Student: The target is the nucleoside triphosphatase NudI from the Parcubacteria group: MKTRVIVSAIIENDKGEILFGRQKPGRGVYLDKWHIPGGGVEENERIEEALRREIKEETGLQVKDIEPITFSDDVTNRLKDEKTEEIHMVFLDFRCKAVGSKTSAADDIENLRWVAKTEIKDLELPPPSQKLFRKLGWIK

The starting minibinder is: SLEERLQEAFLKALEKAVKEESGEDEKYTAEEVEEIRKYAAKIVGILMKEFGGDAKKIEKQLVKLAKSAARFGSLDILFMN

In silico complex, binder last:
Amino acid sequence: MKTRVIVSAIIENDKGEILFGRQKPGRGVYLDKWHIPGGGVEENERIEEALRREIKEETGLQVKDIEPITFSDDVTNRLKDEKTEEIHMVFLDFRCKAVGSKTSAADDIENLRWVAKTEIKDLELPPPSQKLFRKLGWIK
Amino acid sequence: SLEERLQEAFLKALEKAVKEESGEDEKYTAEEVEEIRKYAAKIVGILMKEFGGDAKKIEKQLVKLAKSAARFGSLDILFMN
């Protein structure tokens, strides 16, 4: 059973707001849900390198003060090499601060939004994000 | 056809899994339905080859895959390298 490592980041600006992105239509299974940046760790890549790379690719931001929040894992089902198989997924969630507040998404700046912590409860969030934000005490 | 029935079975399994995971029914746009059907066709094609057209085995796997997609919020996770 193969193991894959996924990193994600809660990015905070100087106002204490959190950065969210919205998936393009047709990629997600939950309509209009807001996601935090993240992605898979590549072969021969250190965890912090992967986190900085994914944040830069998705938001254009550089970040500082990277700190771990929590981790979890799960075994789920996927398709690989024309067959069903189980995969072990490890999720590493981080908190960090934006260097500046200018997002530079050359692809889609309208898909990024800074959200006050008190307003996160009003966002449409996918179930994994709901679990994380409940752990932080930002939603019920 | 068998493939069409299995593709519809995946769509129904996905809708059920999404409702169970989130507590809400999703109302997909026509564009979103079209994208989901592309995934369903690919998934069913793979499972037909793996299980030789055994509809019961395929349907069982479709339910597992739908639950995975709903849990992690993405159909792309099913094809993650």
């Amino acid at each position: 059973m193969k193991t894959r490592v996924i990193v994600s980041a809660i990015i905070e600006n100087d106002k204490g707001e959190i950065l969210f992105g919205r998936q393009k239509p047709g990629r997600g299974v939950y309509l209009d849900k807001w996601h935090i940046p993240g992605g898979g760790v590549e072969e021969n890549e250190r965890i912090e390198e992967a986190l900085r790379r994914e944040i830069k690719e998705e938001t254009g931001l550089q970040v500082k003060d990277i700190e771990p929040i929590t981790f979890s894992d799960d075994v789920t089902n996927r398709l690989k090499d024309e067959k069903t198989e189980e995969i072990h997924m490890v999720f590493l969630d981080f908190r960090c601060k934006a260097v500046g507040s200018k997002t530079s998404a050359a692809d889609d700046i309208e898909n990024l939004r800074w959200v006050a912590k008190t307003e996160i409860k009003d966002l449409e969030l996918p179930p994994p994000s709901q679990k994380l934000f409940r752990k932080l005490g930002w939603i019920k | 056809s068998l493939e069409e029935r299995l593709q519809e079975a995946f769509l129904k399994a996905l809708e059920k899994a999404v409702k169970e995971e989130s507590g809400e029914d999703e109302k997909y746009t026509a564009e979103e339905v079209e994208e989901i059907r592309k995934y369903a066709a690919k998934i069913v094609g793979i499972l037909m080859k793996e299980f030789g057209g055994d509809a019961k085995k395929i349907e069982k796997q479709l339910v597992k895959l739908a639950k995975s997609a709903a849990r992690f919020g993405s159909l792309d996770i099913l094809f993650m390298n």

Tutor: Every structure and binding outcome here comes from computation rather than measurement.

Student: What do the binder mutations F72→H in helix 3 and D76→E in helix 4 do?

Tutor: They are computed to be favorable, and both are carried forward. F72 lies against target T76 and F91, and the more polar histidine keeps the F91 contact. E76 preserves the salt bridge to target R27 with a longer reach. Either could account for the gain.

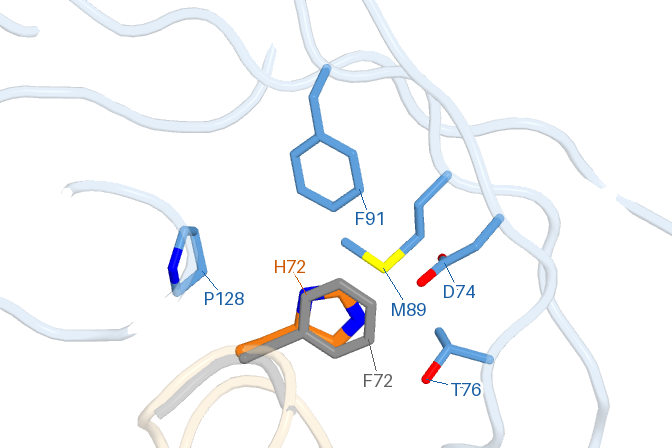
F72→H near target D74, T76 and F91, with the old side chain gray, the new one orange and target residues blue. Only one of the repeated predictions is pictured each time, with dashes for its possible hydrogen bonds; only those that persist from model to model count as bonds in the text.

Student: How about F51→Y in helix 2 with E76→S?

Tutor: The pair is predicted to be tolerated, with no real change, and is not kept. Tyrosine's hydroxyl turns a glancing contact with target T84 into a hydrogen bond, while serine gives up the salt bridge to target R27. The effects may cancel.

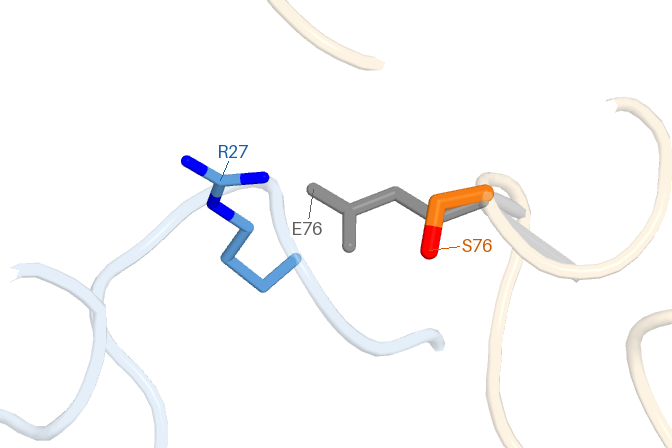
E76→S beside target R27.

Student: And E21→W in helix 1 with E50→A in helix 2?

Tutor: This mutant is a poorer predicted binder. E21 rests on target Y30 and P127, which tryptophan only grazes. Alanine touches target E82 but loses glutamate's hydrogen bonds to target T84, a plausible cost even though binder Q61 gains one there.

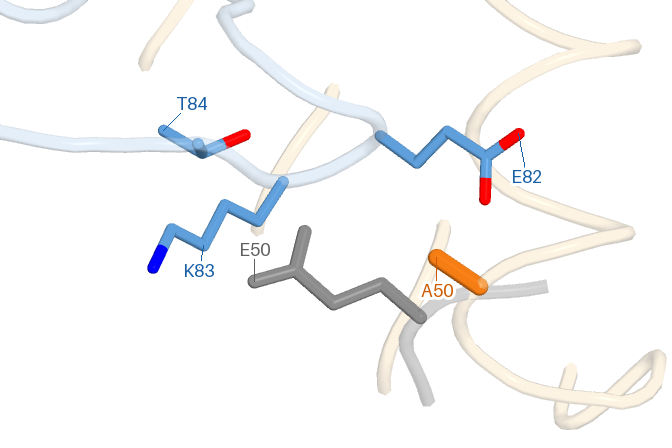
E50→A near target E82, K83 and T84.

Student: What about K49→M in helix 2 and L65→E in helix 3?

Tutor: They are expected to hurt badly. Methionine still touches target E82 but cannot keep lysine's salt bridge. L65 fits against target N77, R78 and L79, whereas glutamate retains only L79 and probably brings charge into a sheltered spot.

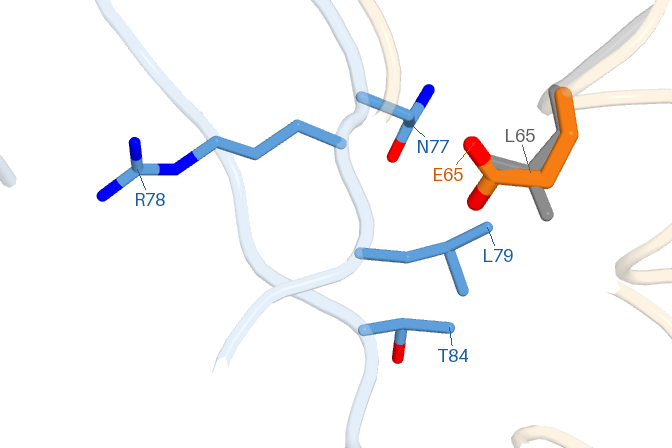
L65→E beside target N77, R78 and L79.

Student: What happens with Y39→V in helix 2 and M80→L in the tail?

Tutor: That gives a better predicted binder, which becomes the best design so far. Valine settles against target G26, which tyrosine only brushes. Leucine loses methionine's contact with target I6 but keeps target R4 and the backbone hydrogen bond to target R78. Binder L47 also meets target L79, so the compact side chains may let the binder reseat.

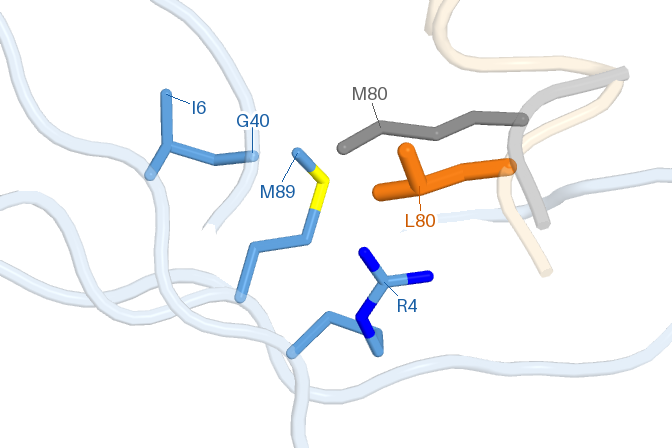
M80→L near target R4, I6 and M89.

Student: And A70→D in helix 3 with I77→M in helix 4?

Tutor: The pair is predicted to be very damaging. The backbone hydrogen bond from A70 to target Y30 disappears, perhaps because a charged group fits poorly there. Methionine also loosens the hydrophobic contact that I77 makes with target M89.

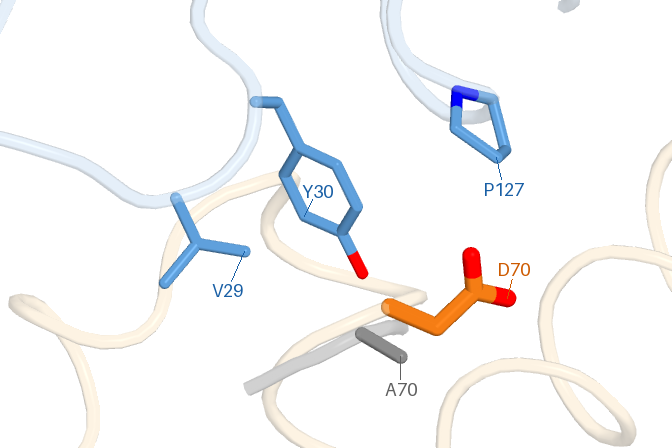
A70→D near target V29, Y30 and P127.

Student: How do V18→E in helix 1 and I43→L in helix 2 fare?

Tutor: They are computed to be strongly unfavorable. Valine offers target Y30 a nonpolar surface, while glutamate finds no lasting partner. Position 43 touches target L79 either way, so V18→E is the more visible suspect, though its effect is not isolated.

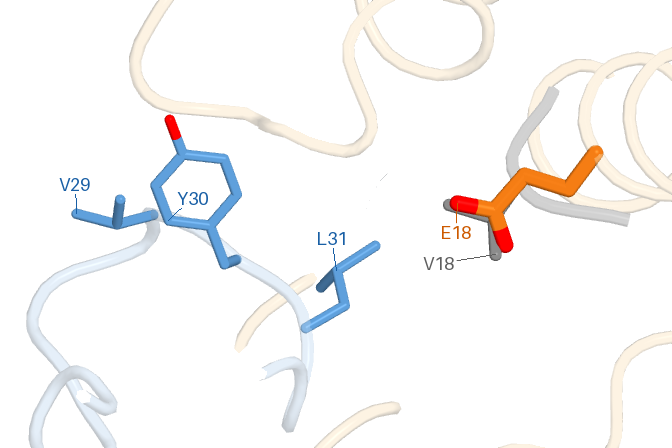
V18→E near target V29, Y30 and L31.

Student: What about V39→A with S74→Y, in the loop before helix 4?

Tutor: This is a much poorer predicted binder. Alanine seems too short to reach target G26 as valine does. Serine skims target R27 and V29, while the bulky tyrosine leans on target Q23. Binder L80 also loses target R4.

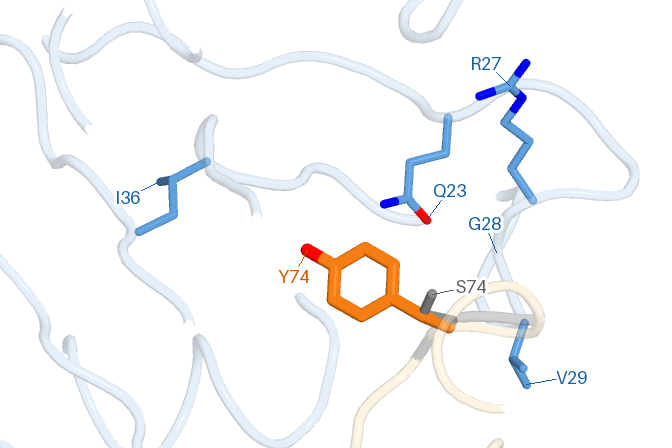
S74→Y among target Q23, R27 and V29.

Student: And E35→N with I43→F, both in helix 2?

Tutor: These are expected to hurt greatly. Asparagine keeps target P25 and adds G26, and phenylalanine stays on target L79. Elsewhere, though, binder V39 and L75 stop pressing on target G26, and binder G73 loses its backbone hydrogen bond to target V29, suggesting a disturbed fit along that target loop.

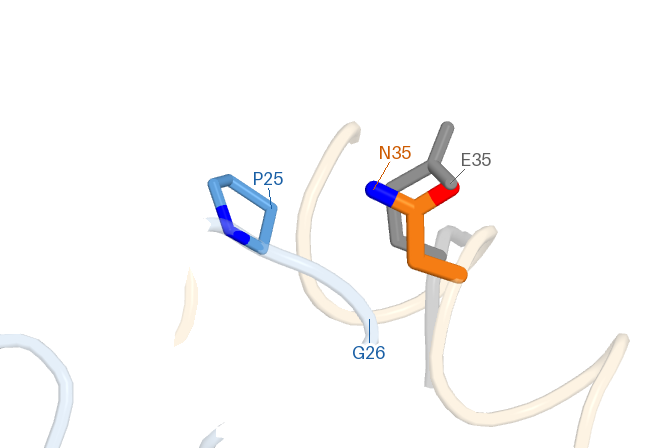
E35→N beside target P25 and G26.

Student: What does I43→L do alongside N81→L, at the binder's end?

Tutor: The combination is computed to be highly unfavorable. L43 still meets target L79. L81 gains packing against target R4, I6 and M89 but loses the backbone hydrogen bond to R4, so more hydrophobic contact need not help. Both mutants containing I43→L fare badly, so it may share the blame.

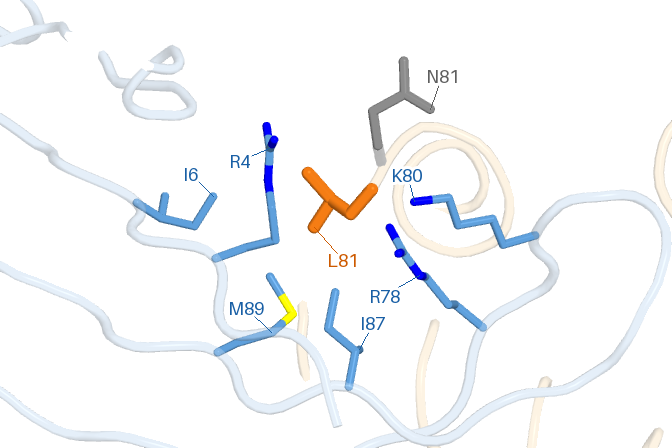
N81→L near target R4, I6 and M89.

Student: How about E21→D with E24→Q, in the loop after helix 1?

Tutor: They are predicted to be damaging. The shorter aspartate mostly withdraws from target P127. Glutamine removes a like-charge encounter with target E124, but also the salt bridge to target K33, and the losses may outweigh the relief.

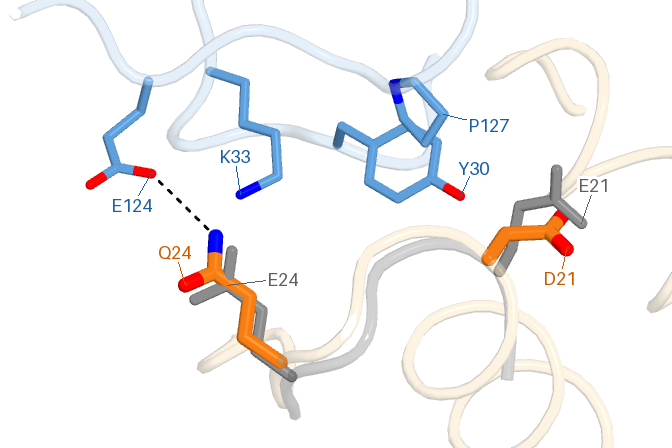
E21→D and E24→Q near target Y30, K33, E124 and P127.

Student: And Q61→R in helix 3 with L80→Y?

Tutor: A far poorer predicted binder results. Arginine keeps glutamine's hydrogen bond and packing with target T84. Tyrosine, however, gives up leucine's close contact with target R4 and its backbone hydrogen bond to target R78, perhaps because the ring displaces the tail.

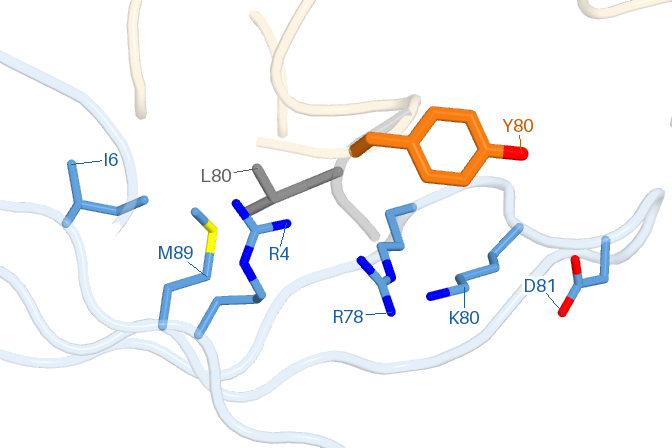
L80→Y near target R4, I6 and R78.

Student: What comes of E32→M in helix 2 with S74→D?

Tutor: That pair is expected to hurt severely. Position 32 still lies on target P25 and L31, and position 74 still skims target R27 and V29. Other contacts shift in both directions, leaving no clear explanation.

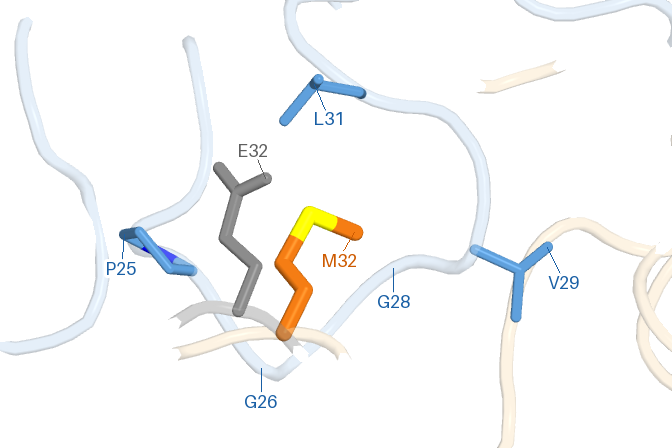
E32→M near target P25 and L31.

Student: And S74→Q with L78→K in helix 4?

Tutor: They are computed to be unfavorable. Glutamine, like serine, makes only faint contact. Lysine loses the backbone hydrogen bond joining binder L78 to target L79, suggesting that a side chain can matter by positioning its backbone.

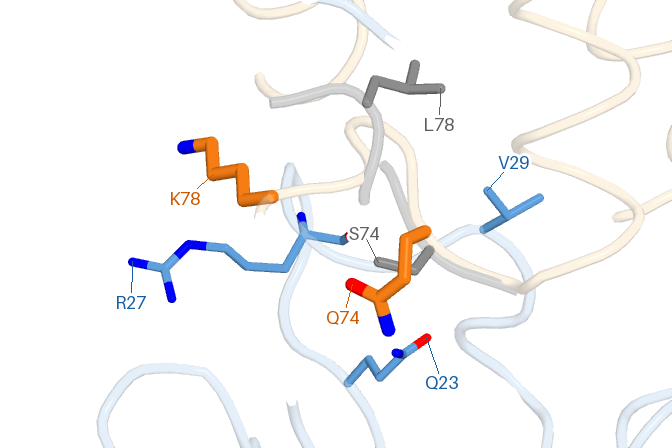
L78→K and S74→Q with target Q23, R27 and V29, the old binder overlaid on the new pose.

Student: What about S22→T in helix 1 with E50→Q?

Tutor: This pair is predicted to be advantageous and joins the best design so far. Threonine, with its extra methyl, nestles against target Y30 and P127, which serine hardly reaches. Position 50 shifts from target K83 to E82, where a neutral amide may suit better than an acid. The gain comes despite binder E24 losing its salt bridge to target K33.

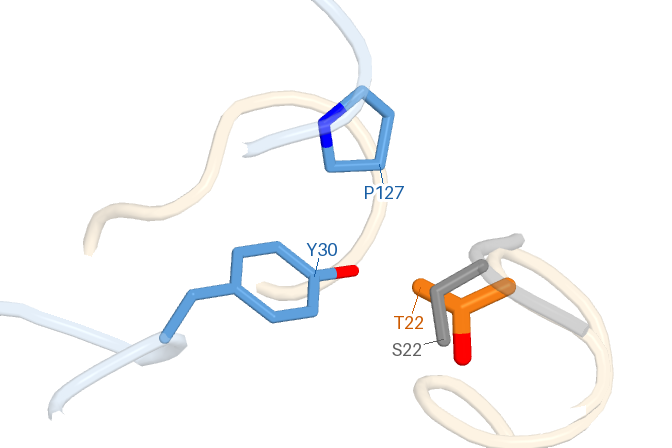
S22→T beside target Y30 and P127.

Student: How do H72→P and I77→F fare?

Tutor: They are predicted to be severely damaging. In the best design so far, H72 hydrogen-bonds to target D74 and touches target T76 and F91. Proline keeps only F91 and may distort helix 3. Phenylalanine keeps target M89 and adds I6, without rescuing the mutant.

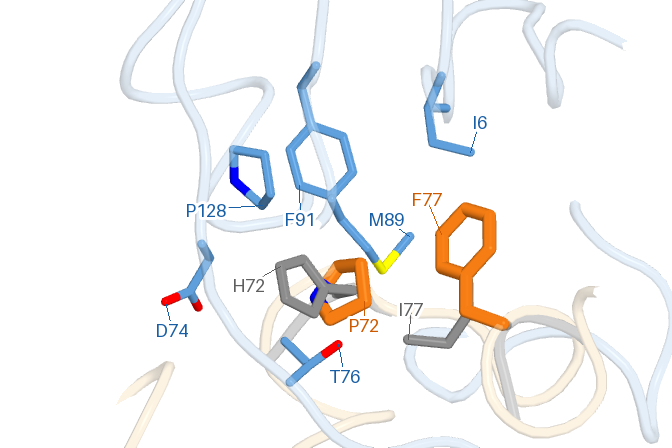
H72→P and I77→F near target I6, D74, T76, M89 and F91.

Student: Which design is best overall?

Tutor: The one carrying S22→T, Y39→V, E50→Q, F72→H, D76→E and M80→L. It is a far better predicted binder than the start, with a confidently modelled interface: SLEERLQEAFLKALEKAVKEETGEDEKYTAEEVEEIRKVAAKIVGILMKQFGGDAKKIEKQLVKLAKSAARHGSLEILFLN

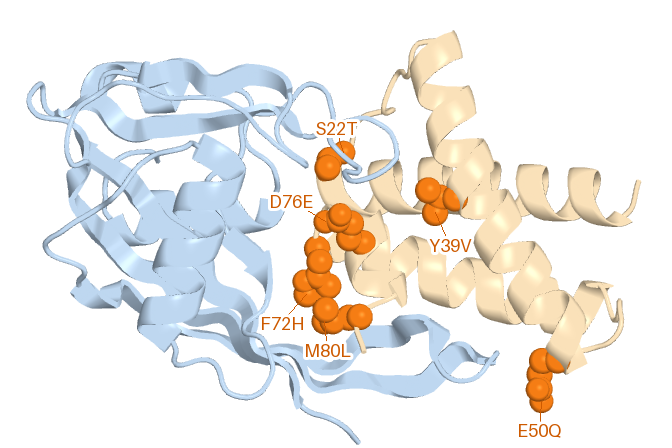
The final complex, with the target pale blue, the binder pale orange and side chains that differ from the start as orange spheres.

Student: What does this target want from a binder?

Tutor: Since the mutations come in pairs, single preferences are inferences. The predictions favor compact side chains along the target loop from P25 to L31: binder V18, T22, V39 and A70. They favor aliphatic binder I43, L65 and I77 against target L79, N77 and M89, respectively. Among polar contacts, they favor binder H72 at target D74, acidic E76 at target R27, and neutral Q50 beside target E82.

They also favor preserving the backbone hydrogen bonds of binder A70, G73, L78, L80 and N81. They disfavor charge at binder positions 18, 65, 70 and 78, large rings at 43, 74 and 80, and proline at 72.